Substitutions in an antibody Fv against an archaeal DUF1697 protein

The target was a DUF1697 domain-containing protein from Archaea.

Target sequence: MDRGVAFIRGIGMFGRNNYRKEEILECLDQIKSFRIVGMYGNDNVIFEKEGMHYASAGKAIEDALERKFGKKFYVTTRSISTIKAIAEKFGNQML

Starting Fv, numbered sequentially along each chain: VH: QVQLVQSGAEVKKPGASVKVSCKGSGYTFTNFIIHWVRQAPGQRLEWIGEIDPENGETRYNQKFKGRVTLTVDISASTAYMELSSLRSEDTAVYYCARSLKQLPLLSIWGQGTLVTVSS VL: DVVMTQSPLSLPVTPGEPASISCRSSQSLQESEGYSNLNWYLQKPGQSPQLLIYGMPFRASGVPDRFSGSGSGTDFTLKISRVEAEDVGVYYCMQLLQTPYTFGQGTKVEIK

Computed backbone of the complex, before any changes:
């Protein structure tokens, strides 16, 4: 199991009242190719995948959100190891 | 508004059966797992089992296997828990709760149904 | 079955003070599949349980940031940085590693 982070950006900024954390989780829960672990805020998704490329997971998230909400979203994915390497290189600046 | 509404309180004699209903509204019923949890007076919460309304698949706490049956009526958006061979220790509030399929949050709960088993 | 043990079982607090609730499991809740393995619930008097924390350390929607969850393996903690009057009730941890899913005994938080 590979663990990653998906960073969700929409066209413009998420409006709090338009995209609740639960609605996003419900939408992403229907994706069968990976598993949701949880969310920080309404725009950072922790997921686990088996064999799927991180970019493919990001695309699946983008497509699911677009189907549900009718808007284009931009999703960047990173492995947990990449996030840890960035944090170590830049120290406490990653807060 | 997403909600789960349960059937009313029941009083039963030992040896009888009870069937509690749990009606979901405000969401797509088949997209979520329905769990059943009970709480006897002064006791901790106790998981009974779960059912996936999409395919009818169930998992049971072995403590209740043989006595509990979980079913759904998709057209009515309603889940049911039937508990048979009731004993006095089955006196409890019975809750239904909804979770995501892959991330079991149990984030939406019904109001609870008191089942009292007494001679 | 995985046994969940909470401490303390009763926690009287003064509003504005921090609170800390411990939950221990009889076996590790860490697993490679990454299910949400531990949740925290609050049951306010006369109400159904409500989800506070899931999958450690994720907060449910609408839960204020004074609530936080931490821990790993067999030892987990729920912290309330400043207790408010609306926080009274019984707090339960729940493991979701394997069926039957099991709860701790509960910790009653009350204003002293």
């Amino acid at each position: 199991m590979d663990r990653g982070v998906a960073f969700i950006r929409g066209i413009g900024m998420f409006g709090r009242n338009n995209y609740r954390k639960e609605e996003i989780l419900e939408c992403l829960d229907q994706i069968k190719s990976f598993r949701i672990v949880g969310m920080y805020g309404n725009d950072n998704v922790i997921f686990e995948k088996e064999g799927m490329h991180y970019a493919s997971a990001g695309k699946a998230i983008e497509d699911a959100l677009e189907r549900k909400f009718g808007k284009k979203f931009y999703v960047t994915t990173r492995s947990i190891s990449t996030i840890k390497a960035i944090a170590e290189k830049f120290g406490n600046q990653m807060l | 508004q997403v909600q789960l509404v349960q059937s009313g309180a029941e009083v039963k004699k030992p040896g009888a059966s009870v069937k509690v209903s749990c009606k979901g509204s405000g969401y797509t019923f088949t997209n979520f797992i329905i769990h059943w949890v009970r709480q006897a007076p002064g006791q901790r919460l106790e998981w009974i089992g779960e059912i996936d309304p999409e395919n009818g698949e169930t998992r049971y706490n072995q403590k209740f296997k043989g006595r509990v049956t979980l079913t759904v009526d998709i057209s009515a958006s309603t889940a049911y828990m039937e508990l048979s061979s009731l004993r006095s220790e089955d006196t409890a509030v019975y809750y239904c709760a909804r979770s995501l399929k892959q991330l079991p949050l149990l984030s939406i709960w019904g109001q609870g149904t008191l089942v009292t088993v007494s001679s | 079955d995985v046994v969940m043990t909470q401490s303390p079982l009763s926690l009287p607090v003064t509003p504005g003070e921090p609170a800390s609730i411990s939950c221990r499991s009889s076996q590790s809740l860490q697993e490679s599949e990454g299910y949400s393995n531990l949740n925290w619930y609050l049951q306010k008097p006369g109400q159904s349980p409500q989800l506070l924390i899931y999958g450690m350390p994720f907060r449910a929607s609408g839960v204020p940031d004074r609530f936080s969850g931490s821990g790993s393996g067999t030892d987990f903690t729920l912290k309330i940085s400043r207790v408010e009057a609306e926080d009274v009730g019984v707090y339960y941890c729940m493991q979701l590693l394997q069926t039957p899913y099991t709860f701790g005994q509960g910790t009653k938080v009350e204003i002293k």

All structures and binding effects here were predicted by computation, and none was measured.

Heavy-chain K101->G/L103->D was worth a look, because it impaired predicted binding. In the starting design, these CDR-H3 residues both met the target: K101 made a backbone hydrogen bond to target D29, and L103 rested on target V37. The variant could not be placed reliably. Glycine may have loosened the loop, or aspartate may have suited the nonpolar valine poorly. The starting design remained the current lead.

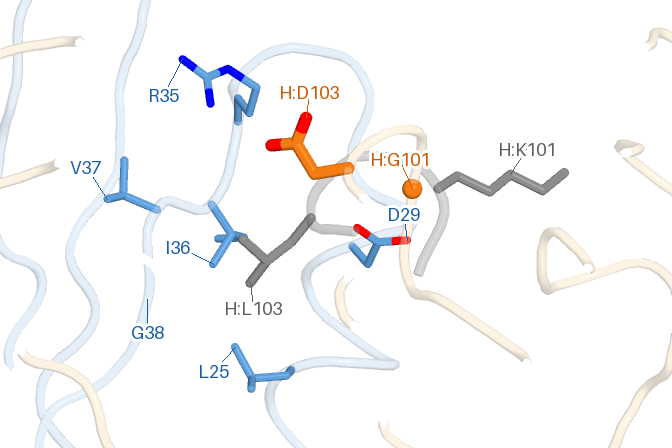
Heavy-chain K101->G/L103->D overlaid on the earlier pose near target D29 and V37, with old side chains gray, new ones orange and target residues blue. Here and below, any dashes link polar atoms that lie close in one sampled model; the discussion ignores those that don't recur across predictions.

Basically, light-chain E31->Y/R59->Q pushed predicted binding upward. In CDR-L1, E31 had made no stable contact, whereas tyrosine hydrogen-bonded to target R35 and E48 and lay against R35 and V37. In CDR-L2, glutamine kept the backbone hydrogen bond that arginine had made to target K21. Heavy-chain Q102 also gained a bond to the backbone of target F34, and heavy-chain L103 reached target I36. A ring with a polar tip plausibly suited this partly charged, partly nonpolar surface, though neither substitution was tested alone. Both were carried forward.

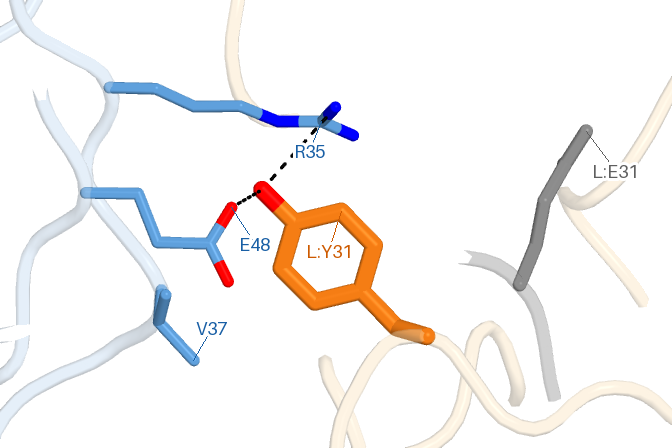
Light-chain E31->Y beside target R35, V37 and E48, with the old binder overlaid on the new pose.

With heavy-chain F32->H and light-chain Y31->N/A60->L, the binder was predicted to rank above the current lead. In CDR-H1, histidine sat against target E26 as phenylalanine had. Light-chain N31 gave up the tyrosine's contacts and only grazed target R3, but L60 in CDR-L2 leaned on target E22, where alanine had held nothing steadily. Nearby, light-chain P57 met target Y40, and light-chain S61 gained contact with target R20 and a hydrogen bond to the K21 backbone. A better-seated CDR-L2 may have outweighed the lost contacts. All three substitutions were kept.

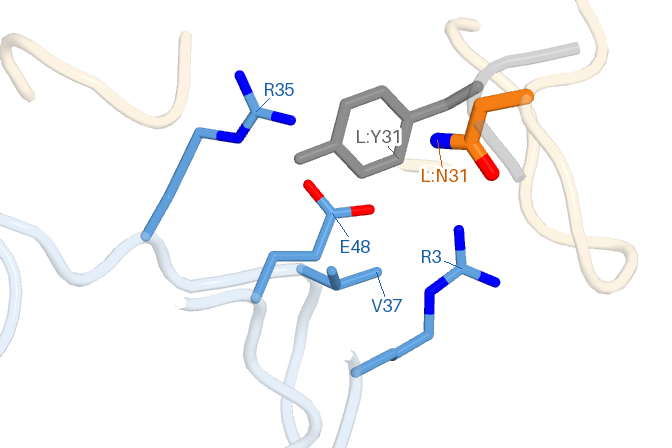
Light-chain Y31->N with target R3, R35, V37 and E48.

Light-chain Y35->F/L60->A deserved a look, because it left modelled binding about where it was. Phenylalanine in CDR-L1 kept the tyrosine's packing against target V37 and I46 and added R3. Alanine lost target E22 and only brushed K21, while light-chain S61 let go of target R20 and the K21 backbone. A gain in one loop may have offset a loss in the other. The current lead was unchanged.

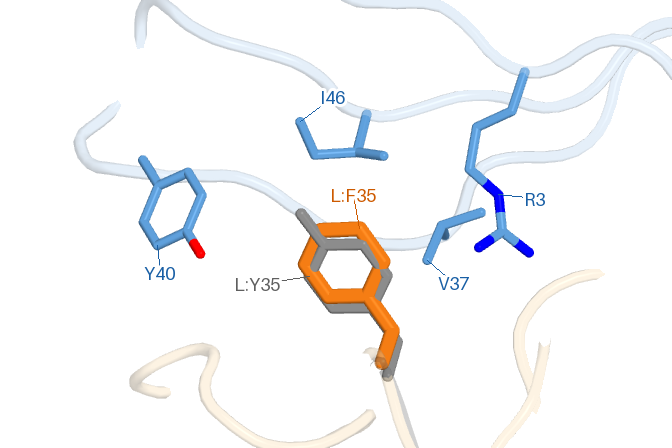
Light-chain Y35->F among target R3, V37, Y40 and I46.

Light-chain F58->W/S61->A basically pushed predicted binding far downward, and was dropped. In CDR-L2, F58 had nestled against target V37, G38, M39, Y40 and I46, while S61 had held target R20 and the K21 backbone. No dependable complex emerged for the variant. Tryptophan may have been too bulky for that patch, and alanine lacked the serine's hydrogen-bonding hydroxyl.

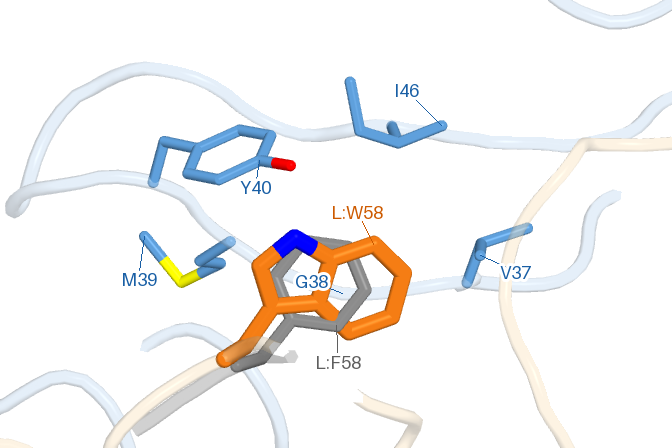
Light-chain F58->W overlaid on the earlier pose, with target V37, G38, M39, Y40 and I46.

With light-chain N31->Y/Y35->F/L60->A, the binder was expected to rank below the current lead. Tyrosine again hydrogen-bonded to target R35 and E48, and phenylalanine added target R3. However, alanine gave up target E22, light-chain S61 again lost its contacts, and heavy-chain L103 left target I36. Only Y31 distinguished this from the roughly neutral Y35->F/L60->A variant, which suggested that its extra hydrogen bonds were no help in this setting. The variant was set aside.

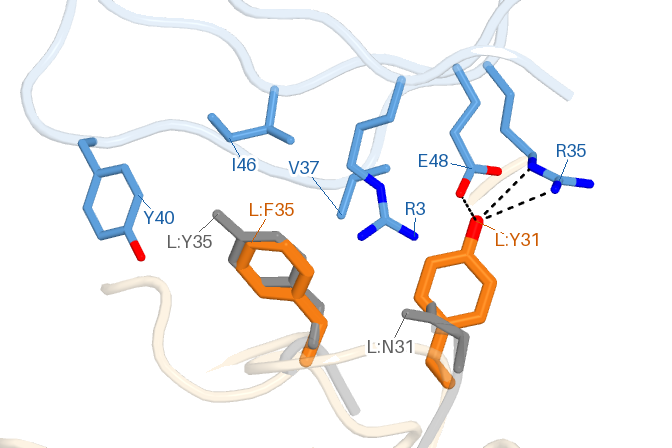
Light-chain N31->Y/Y35->F with target R3, R35, V37, I46 and E48.

Heavy-chain H32->Y/S107->H was worth a look, because it hardly moved predicted binding. Tyrosine kept the histidine's packing against target E26 and added a hydrogen bond to it. Position 107 in CDR-H3 merely exchanged a glancing contact with target E22 for one with E26. The new bond may only have replaced one to water. Neither substitution was kept.

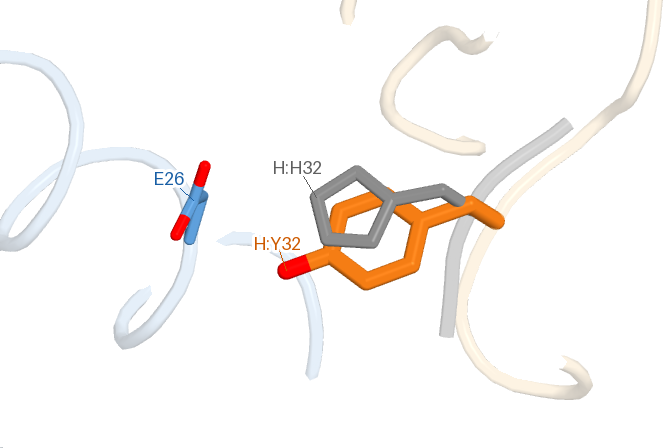
Heavy-chain H32->Y next to target E26.

Basically, heavy-chain S107->D with light-chain N37->R/P57->I pushed computed binding upward. Isoleucine in CDR-L2 lay against target Y40 as proline had, and aspartate, like serine, scarcely reached target E22. Heavy-chain N31 gained packing and a hydrogen bond with target E26. On the other hand, the arginine in CDR-L1 put a positive charge near target R35, where asparagine had made no lasting contact, and light-chain E33 lost a salt bridge to target K84. These mixed contacts did not clearly explain the gain. The variant became the current lead.

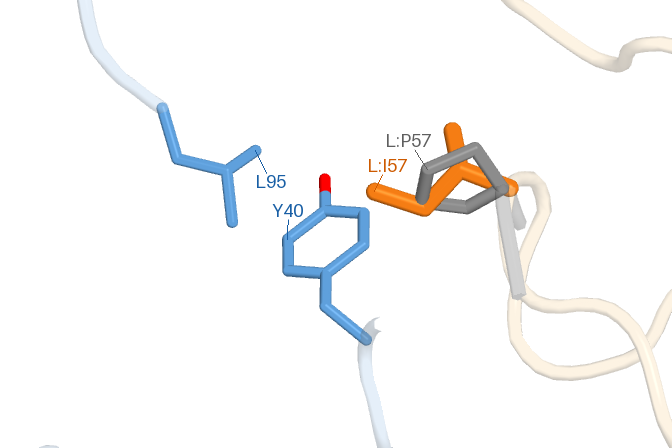
Light-chain P57->I with target Y40 and L95.

With heavy-chain T28->Y/L100->V, the binder ranked far below the current lead in predicted binding. T28 in CDR-H1 had only skimmed target E26, whereas L100 in CDR-H3 had lain across L25, E26 and D29 on a target helix. The variant had no trustworthy placement. The shorter, beta-branched valine may have failed to span that surface, though the bulky tyrosine could also have interfered. Both were discarded.

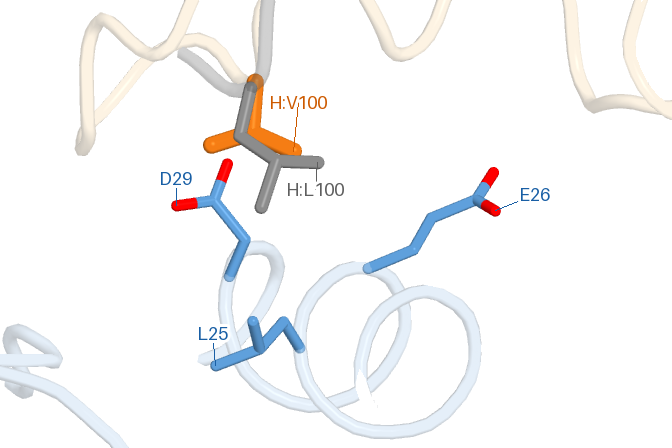
Heavy-chain L100->V overlaid on the earlier pose, with target L25, E26 and D29.

Light-chain Y35->R/F58->Q merited a look, because it severely impaired predicted binding. Both rings had touched target V37, with F58 also covering target G38 through Y40 and I46. Without them, the binding mode was uncertain. Flexible polar side chains were probably poor partners for this largely nonpolar patch, and the current lead stood.

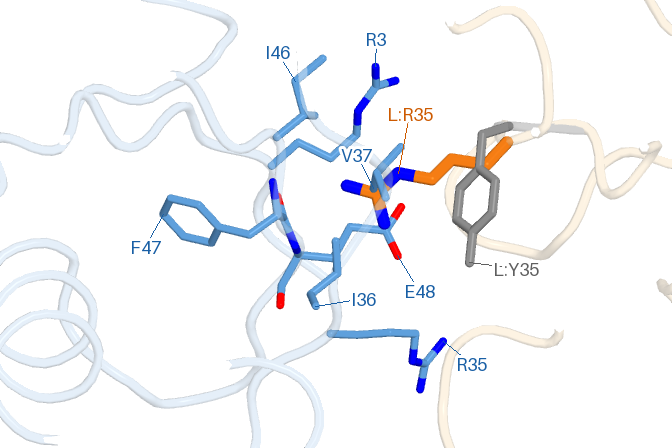
Light-chain Y35->R overlaid on the earlier pose, near target R3, R35, V37 and I46.

In short, light-chain N31->Y/Y35->F pushed predicted binding upward. Tyrosine only grazed target R35 this time, replacing an asparagine with no stable contact, and phenylalanine kept target V37 while adding R3. Light-chain S32 gained a hydrogen bond to target R3, although light-chain S61 lost a backbone bond to target E22. The same pair had fared worse alongside L60->A, so retaining light-chain L60 may have mattered, but the substitutions adopted since then could also have contributed. Both joined the current lead.

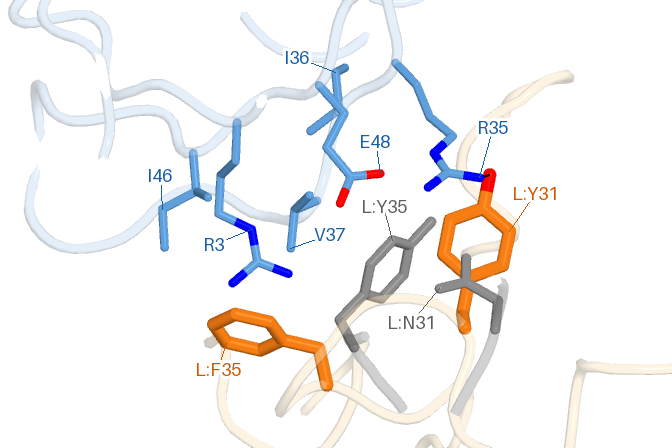
Light-chain N31->Y/Y35->F beside target R3, R35, V37 and E48.

With heavy-chain N31->S and light-chain S32->W, the binder was predicted to fall far below the current lead. Serine in CDR-H1 kept the hydrogen bond to target E26 but lost the asparagine's packing against E26 and Q30. Tryptophan in CDR-L1 pressed against target M1, R3 and E48 and still bonded to E48, but the bond to R3 disappeared. The added surface apparently did not make up for these losses, and the variant was dropped.

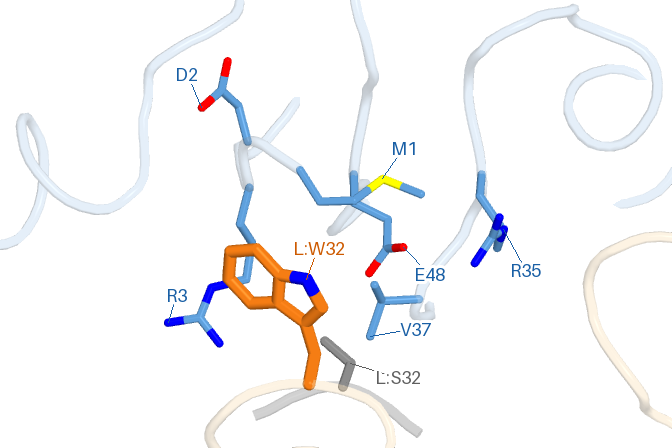
Light-chain S32->W with target M1, R3 and E48.

Heavy-chain N31->L with light-chain S61->W was worth a look, because it sharply weakened modelled binding. Leucine preserved packing against target E26 and Q30 without the hydrogen bond, though heavy-chain H32 picked one up to E26. Tryptophan leaned on target K21 but lost R20 and the bond to the K21 backbone. Farther away, heavy-chain Q102 and L103 lost target F34 and I36, respectively, and light-chain S32 lost its bond to target R3. Such scattered losses suggested a disturbed fit across the interface. Neither substitution was kept.

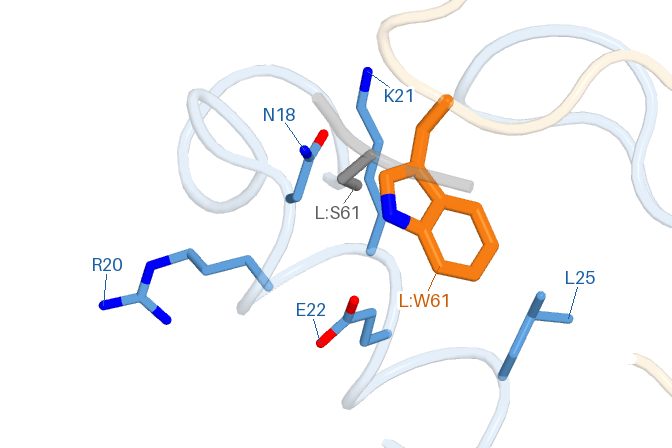
Light-chain S61->W near target R20, K21 and E22.

Basically, heavy-chain D107->E with light-chain Y54->F drove predicted binding steeply downward. D107 had been at the fringe of target E22, while the framework residue Y54 had rested on target G38 and hydrogen-bonded to the M39 backbone. The variant gave no reliable structure of the complex. Loss of the tyrosine hydroxyl seemed the likelier cause, but the longer glutamate could not be excluded. The current lead stayed.

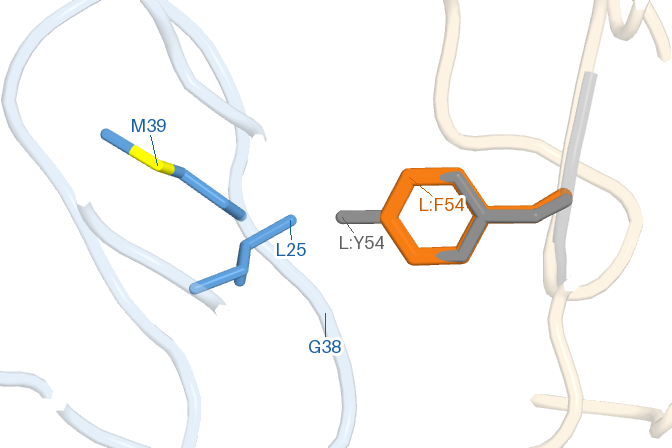
Light-chain Y54->F overlaid on the earlier pose, with target L25, G38 and M39.

With heavy-chain N31->G and light-chain Q59->Y, the binder was expected to rank far below the current lead. Glycine lost the asparagine's hold on target E26 and Q30, while tyrosine kept the backbone bond to target K21. The binder shifted, light-chain S32 lost its bond to target R3, and light-chain S61 lost target R20 and K21. Either the missing asparagine or the added ring could have caused the movement. The variant was not adopted.

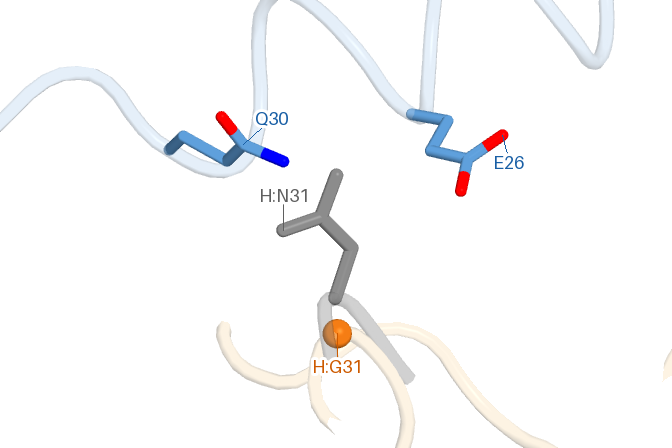
Heavy-chain N31->G with target E26 and Q30.

The best design overall carried heavy-chain F32->H/S107->D and light-chain E31->Y/Y35->F/N37->R/P57->I/R59->Q/A60->L. Its predicted binding was far better than that of the start, and its interface was modelled with confidence.

Final sequence: VH: QVQLVQSGAEVKKPGASVKVSCKGSGYTFTNHIIHWVRQAPGQRLEWIGEIDPENGETRYNQKFKGRVTLTVDISASTAYMELSSLRSEDTAVYYCARSLKQLPLLDIWGQGTLVTVSS VL: DVVMTQSPLSLPVTPGEPASISCRSSQSLQYSEGFSRLNWYLQKPGQSPQLLIYGMIFQLSGVPDRFSGSGSGTDFTLKISRVEAEDVGVYYCMQLLQTPYTFGQGTKVEIK

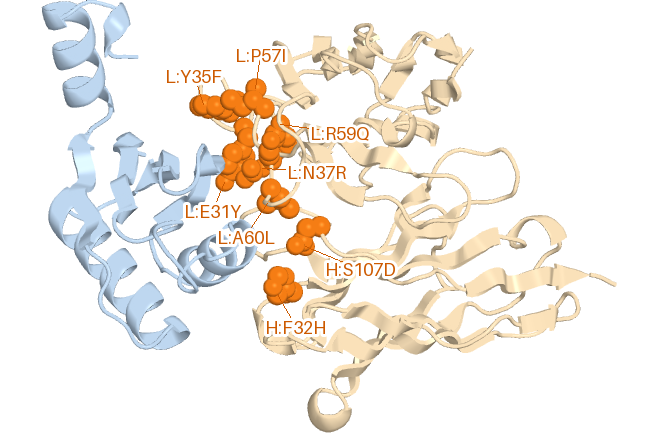
The whole final complex, with the target pale blue, the binder pale orange and side chains that differ from the start as orange spheres.

Taken together, the predictions favored aromatic cover for the target strands around V37 through Y40 and I46, supplied by light-chain F35, F58 and Y54, the last also bonding to the target backbone. Along the target helix, they favored heavy-chain L100 and L103 for nonpolar packing, K101 and Q102 bonding to target D29, a ring at heavy-chain 32, and an asparagine at heavy-chain 31 that both packed against and bonded to target E26. Small polar serines suited light-chain 32, facing target R3 and E48, and light-chain 61, facing target R20 and K21, with light-chain L60 apparently supporting the latter.

The substitutions came in groups, so individual blame remained an inference. Still, the predictions favored avoiding tryptophan at light-chain 32, 58 and 61, flexible polar replacements for the light-chain rings at 35 and 58, and loss of the light-chain Y54 hydroxyl. They likewise argued against replacing heavy-chain N31, shortening heavy-chain L100, or putting glycine and aspartate at heavy-chain 101 and 103.